Target, a Halomonas peptidase S24/S26A/S26B/S26C domain-containing protein: MSHTITRRNTYALRIRGDRMRDCNLFDGDVIIIHRHQHDAHQETAVATINQREVALKQLSISRLGIHLWPEDAAMPEVFLHNCDIQVLGMVMGVAHHATETRHH

Starting design, a 94-residue minibinder: EILLFFDIEKATVESVVDFMRKLIFELGYIDEFIFMIGNILENIKNDKKKLKILLKALIIFYKELIEENKEEYKEDIEETEELIKEAIKLIKKQ

Computed backbone of the complex, before any changes:
């Protein structure tokens, strides 16, 4: 508990194909996910889908894809399998709140 | 703040290895590493040239993980090995 790490990650994903159309996600749609992790136990995340923000109560990434659990019942939970998306890029921000400076 | 922007169209073996080093050695993002490489493999599964670039990079990085010989990298070694096997499988299907 001697240091605090804040992580601000951004993932940019593009929808591939038509398998996600029942979730109102269409080929070429871009999803931007902003993930903010406060220390090891707290996380917030927001997905921006076609310029609309969707707060996520849970986000899980794995070898198979990414699972999104929106807070708003207007958007159903979604599993984006790797065959249904293209990862366009990631921005990774790491901040140490102690005196550690070796990471920069 | 570190920008990790990966473009497989412009990738060289060295740029891919540098990307892997940053994700694991500098940042410790094992889940993002697995997700990103897994997604790239799916997206280039029919492109033998790009698959070979990724495979060479994976092998170089795998050897670096083993040379570090740290308990904390045990899962990283195992997952990288699985990614290597998948890349080889995809190349052989060409």
């Amino acid at each position: 508990m001697s240091h605090t790490i804040t992580r601000r990650n951004t993932y940019a994903l593009r929808i591939r194909g038509d398998r996600m159309r029942d979730c109102n996600l269409f080929d070429g749609d871009v999803i931007i996910i902003h993930r903010h992790q406060h220390d090891a136990h707290q996380e917030t995340a927001v997905a921006t889908i076609n310029q609309r923000e969707v707060a996520l109560k849970q986000l899980s990434i794995s070898r198979l894809g990414i699972h999104l659990w929106p807070e708003d019942a207007a958007m159903p939970e979604v599993f984006l399998h790797n065959c249904d998306i293209q990862v366009l890029g990631m921005v990774m921000g790491v901040a140490h709140h102690a005196t550690e400076t070796r990471h920069h | 703040e570190i920008l990790l922007f990966f473009d497989i169209e412009k990738a060289t073996v060295e740029s891919v290895v540098d990307f892997m080093r940053k994700l694991i050695f500098e940042l410790g993002y094992i889940d993002e590493f697995i997700f990103m490489i897994g997604n790239i493999l799916e997206n280039i599964k029919n492109d033998k040239k790009k698959l070979k670039i990724l495979l060479k990079a994976l092998i170089i990085f795998y050897k670096e993980l083993i040379e570090e010989n740290k308990e904390e990298y045990k899962e990283d070694i195992e997952e990288t090995e699985e990614l290597i096997k998948e890349a080889i499988k995809l190349i052989k299907k060409q």

The site centred on target strands bearing Y11, L13, I61, I66, V87, M90 and M92, bordered by polar R16, R35, R63 and N82. The binder's first strand paired with target M90 and M92, while its second helix lay across the site. All structures and binding effects described here were computed, not measured. Each variant was built on and compared with the reference, the best design up to that point.

## L4W+E32L

Binder L4 made a backbone hydrogen bond with target M90, while binder E32 hydrogen-bonded to target Y11 and formed a salt bridge with R35. Predicted engagement of the target waned. W4 rested on target M92 without the backbone bond, and L32 kept only nonpolar contact with Y11 and M90. Either loss of polar pairing could have been responsible.

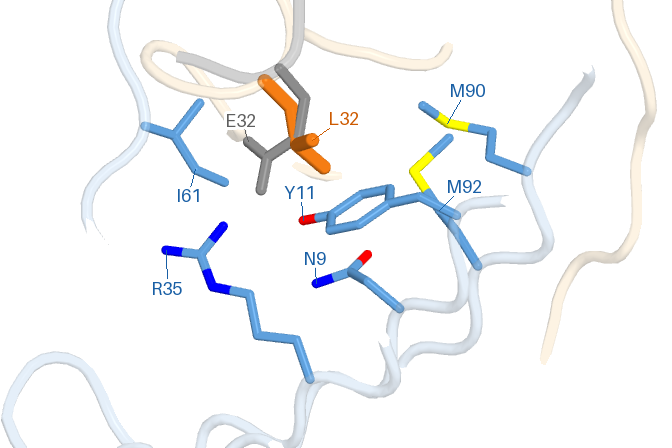
E32L near target Y11, R35 and M90, with the old side chain gray, the new one orange and target residues blue. Here and below, any dashes link polar atoms that lie close in one sampled model; the text goes by what most predictions agree on, which may be fewer bonds.

## G38M+N39I

Binder G38 grazed target N82, whereas binder N39 hydrogen-bonded to N82 and the backbone of I85 and V87. With both replacements, modelled binding was weakened. M38 reached target R63 and I39 still fitted against N82, I85 and V87, but a hydrocarbon side chain cannot supply the amide's hydrogen bonds, which probably mattered.

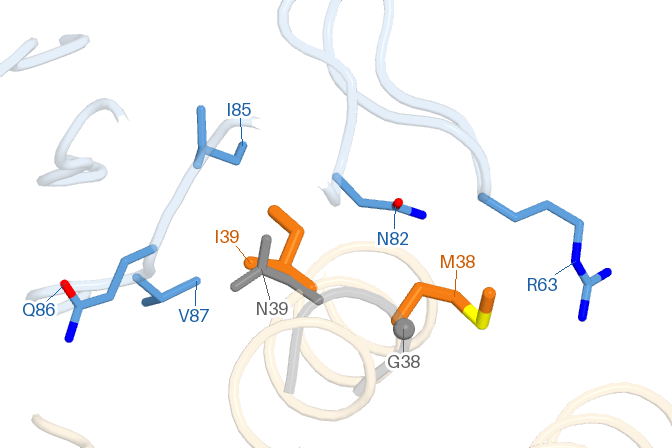
N39I and G38M beside target R63, N82, I85 and V87.

## L23Y+F35M+E42P+E79Y

In the binder, L23 skimmed target M92, F35 lay among hydrophobic residues including L13, I66 and V87, E42 touched N82 and C83, and E79 paired with R63. The expected affinity trailed far behind that of the reference. M35 reached only target I61, S62, G65 and I66, Y79 lost the salt bridge, and neither Y23 nor P42 held contact. Proline may also have distorted the helix.

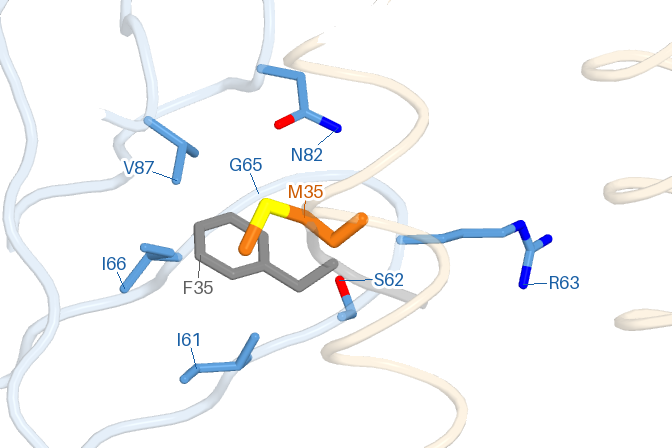
F35M near target I61, S62, G65 and I66.

## L27F+N39D

Binder L27 lightly touched target R7, M92 and V94, and N39 bonded to N82, I85 and V87. Relative to the reference, predicted affinity was greatly lowered. F27 gained contact with target V94 and a backbone bond to R7, but D39 retained only V87. Aspartate cannot donate hydrogen bonds as asparagine does, a plausible cause.

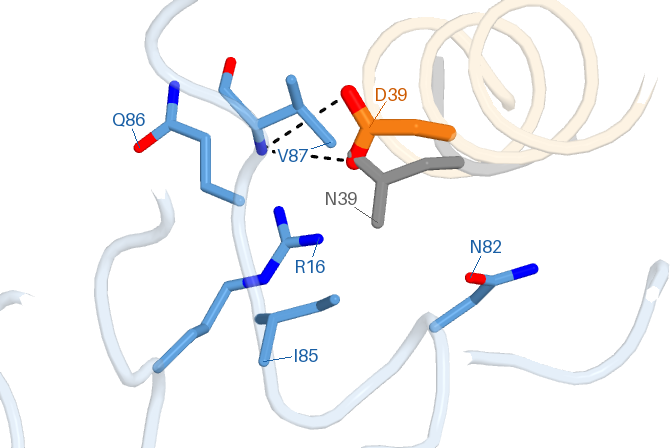
N39D beside target N82, I85 and V87.

## I34Q+F35W

Binder I34 leaned on target R63, and F35 occupied the hydrophobic patch. Computed engagement intensified, and this variant became the reference. Q34 stayed against target R63, while W35 kept the phenylalanine's contacts, added Y11 and hydrogen-bonded to N82. The indole's broad surface and donor nitrogen seemed to suit this polar-edged patch, although Q34 may have contributed.

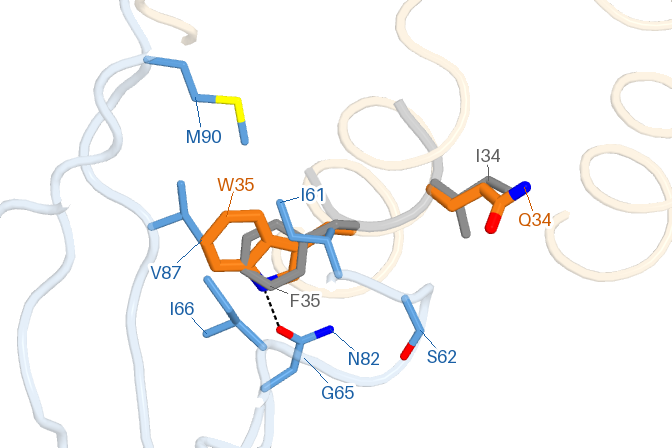
F35W and I34Q near target I61, I66, N82, V87 and M90.

## W35T+E79Q

Binder W35 spanned the patch, and E79 formed a salt bridge with target R63. Once these were replaced, predicted binding was severely weakened. No reliable pose emerged, so new contacts could not be assigned. Small, polar threonine presumably left the patch uncovered, while glutamine removed a complementary charge.

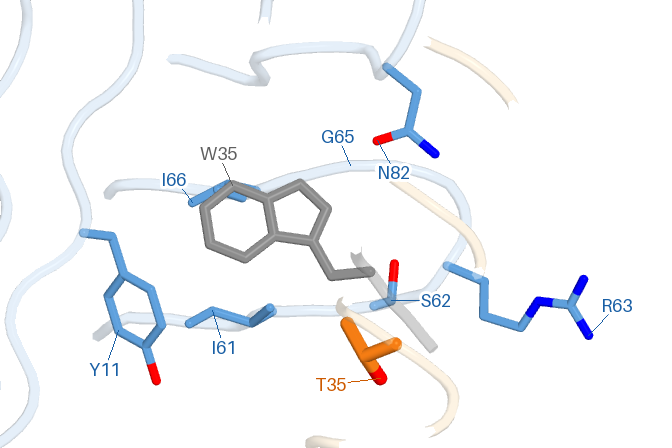
W35T with target Y11, I61, I66 and N82.

## E32R+G38Y

Binder E32 paired with target Y11 and R35, while G38 scarcely met R63 and N82. The modelled affinity fell well short of the reference. R32 touched only target I61, Y38 lay on R63, and binder Y29 lost its hold on target R7 and N9. Placing a positive charge near target R35 was probably unfavorable.

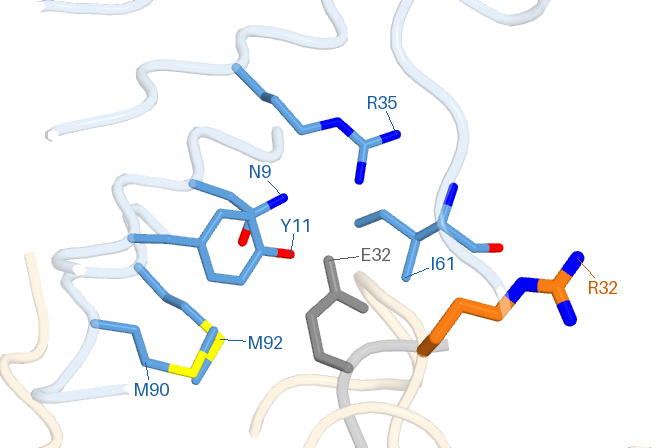
E32R near target Y11, R35 and I61.

## I2V+E32W

Binder I2 shared a backbone hydrogen bond with target M92, and E32 was anchored to Y11 and R35. Predicted affinity was sharply lowered. V2 only brushed target M92 and G93, while W32 lay against Y11, R35 and I61 without polar bonds. Aromatic bulk was apparently a poor substitute for the carboxylate, though the strand had also loosened.

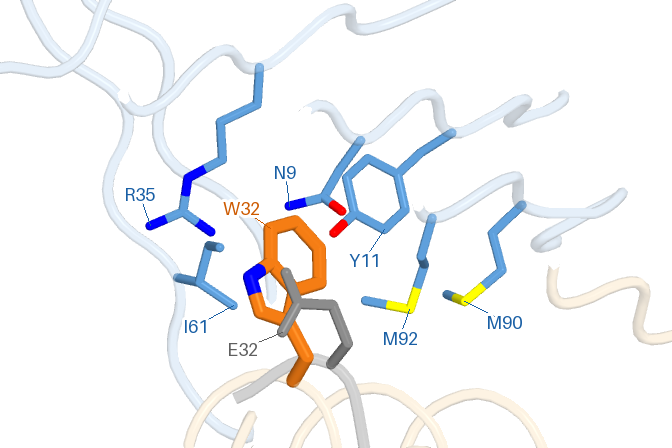
E32W against target Y11, R35 and I61.

## L4R+F5R+E32A+N39E

Binder L4 paired with target M90, F5 grazed L88, and E32 and N39 supplied the helix's main hydrogen bonds. Computed engagement waned drastically, and no dependable pose was found. Disturbing both polar anchors while placing charges on a strand facing hydrophobic residues offered several inseparable explanations.

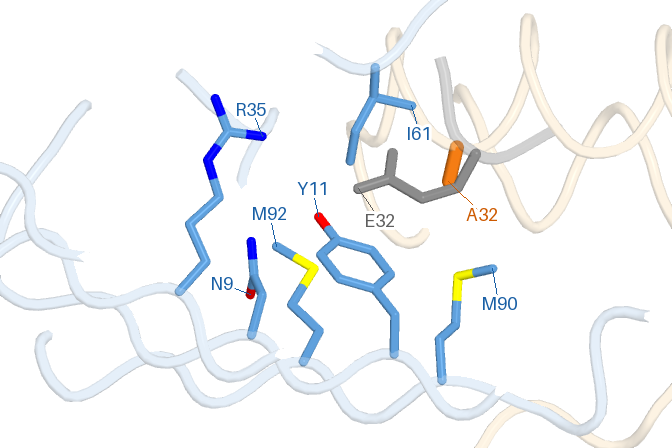
E32A with target Y11, R35 and M90.

## D31Q+N43R

Binder D31 touched target I61, and N43 hydrogen-bonded to R16. Predicted binding was left essentially unchanged, and the reference was retained. Q31 still met target I61, while R43 exchanged the R16 bond for contact with Q86, suggesting that these positions tolerated other polar side chains.

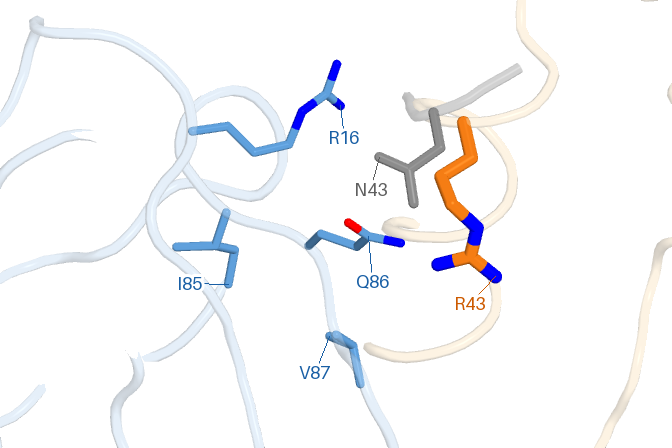
N43R near target R16 and Q86.

## E1L+W35L

Binder E1 rested on target G93, and W35 covered the patch and bonded to N82. The expected affinity roughly equalled that of the reference, which stayed in place. L1 met target V91, and L35 contacted just I61, V87 and M90. A new salt bridge from binder D31 to target R35 and a hydrogen bond from binder E32 to target N9 may have compensated. Tryptophan was evidently not indispensable.

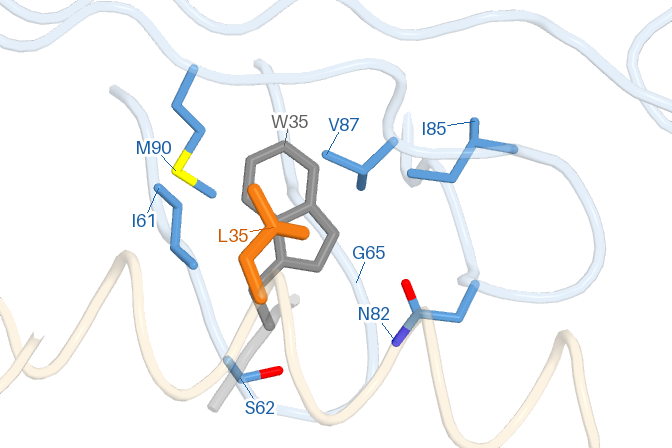
W35L near target I61, V87 and M90.

## W35F+N39L

Binder W35 and N39 both hydrogen-bonded to target N82, with N39 also binding the adjacent backbone. Modelled affinity was lowered substantially. Neither new side chain could make these bonds, and F35 drew back to target I61, S62, G65 and I66. The binder strand also slipped, pairing I2 with target V94 and L4 with M92. Losing the polar anchoring may have let the binder shift.

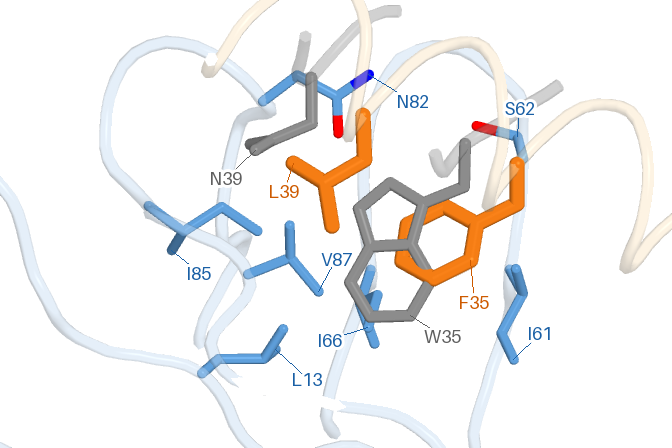
W35F and N39L near target I61, I66, N82 and V87.

## E1D+I2V

Binder E1 touched target G93, and I2 paired with the M92 backbone. Predicted engagement intensified, making this the new reference. D1 lay on target V91, V2 preserved the backbone bond, and binder E82 reached target R63. These modest shifts did not clearly explain the gain, but they suggested that valine alone had not caused the poor showing of I2V+E32W.

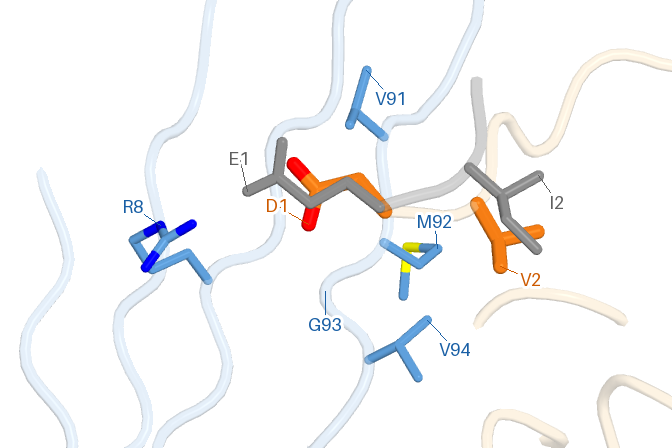
E1D and I2V beside target V91, M92 and G93.

## D1E+L27A+W35F+G38D

Binder D1 touched target V91, L27 made a backbone bond to H103, W35 covered the patch, and G38 skimmed R63 and N82. Computed binding was greatly weakened. E1 and D38 formed salt bridges with target R8 and R63, respectively, but A27 only grazed R7. F35 lacked the N82 hydrogen bond and the Y11, L13 and M90 contacts, and binder V2 came unpaired from target M92. These losses apparently outweighed the new charge pairs.

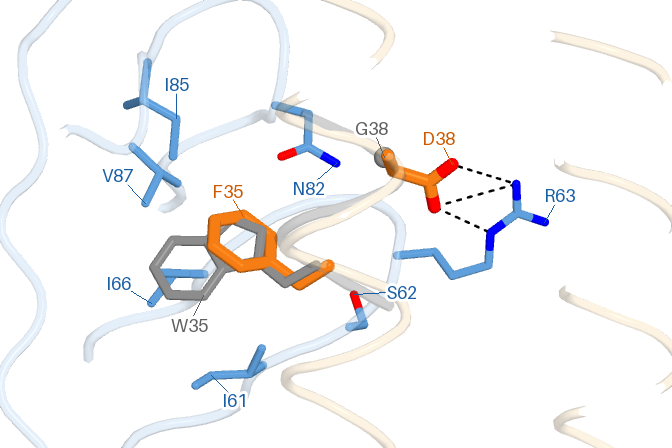
W35F and G38D near target I61, R63, N82 and V87.

## L4F+F25I+I44V+K70P

Binder L4 bonded to the target M90 backbone and touched M92, whereas F25, I44 and K70 had no lasting target contact. The predicted affinity exceeded that of the reference, and all four replacements were carried forward. F4 kept the backbone bond and lay against both methionines, whose flexible, sulfur-containing side chains suit aromatic rings. Binder N43 switched its hydrogen bond from target R16 to the I85 backbone. The other replacements remained off the interface, but indirect contributions could not be excluded.

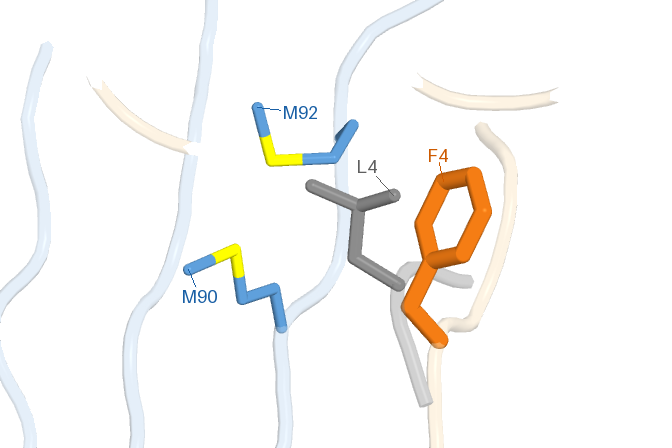
L4F against target M90 and M92.

## L55K+Y62F

Binder L55 and Y62, in the third helix, had no steady contact with the target. Predicted affinity was lowered. Neither new residue engaged the target, yet binder D1 left target V91, and binder N39 and N43 lost bonds to the backbone of target N82 and I85. Altered packing within the binder was a possible, unconfirmed cause.

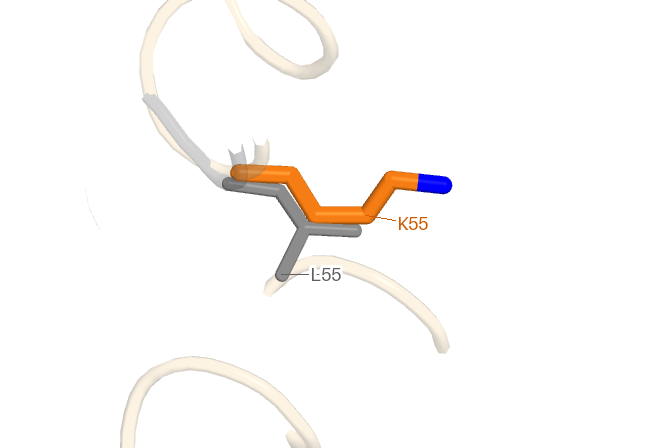
L55K, with no target residue close enough to be drawn.

## The resulting design

The best design overall carried E1D+I2V+L4F+F25I+I34Q+F35W+I44V+K70P. It was predicted to bind far better than the starting design, with a confidently modelled interface.

Final sequence: DVLFFFDIEKATVESVVDFMRKLIIELGYIDEFQWMIGNILENVKNDKKKLKILLKALIIFYKELIEENPEEYKEDIEETEELIKEAIKLIKKQ

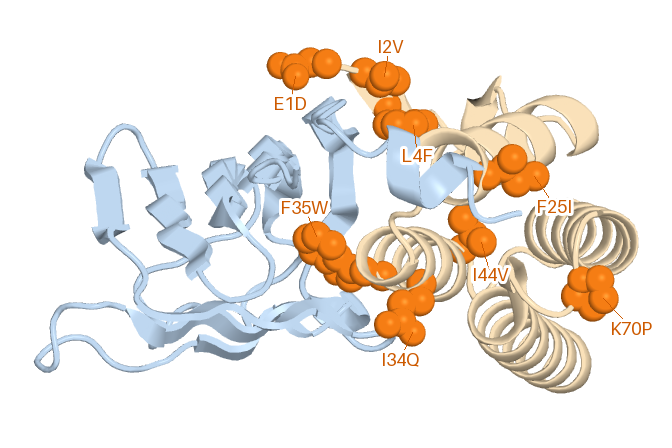
The final complex, with the target pale blue, the binder pale orange and side chains differing from the start as orange spheres.

The predictions favored a binder strand paired with target M92 and M90 through positions 2 and 4, with valine and phenylalanine there in the best design. On the helix, they favored glutamate at 32 facing target Y11 and R35, and asparagine at 39 bonding to target N82 and the I85 and V87 backbone. Between them, position 35 was best served by a sizeable hydrophobic side chain over target I61, V87 and M90: tryptophan also bonded to N82, though leucine was tolerated in one variant. Binder Y29 and M36 extended the interface, while positions 31 and 43 accepted other polar residues.

The predictions argued against replacing E32 or N39, placing a small polar residue at 35, or filling G38, since every such variant fared worse. These replacements always came with others, so their individual costs remained inferences.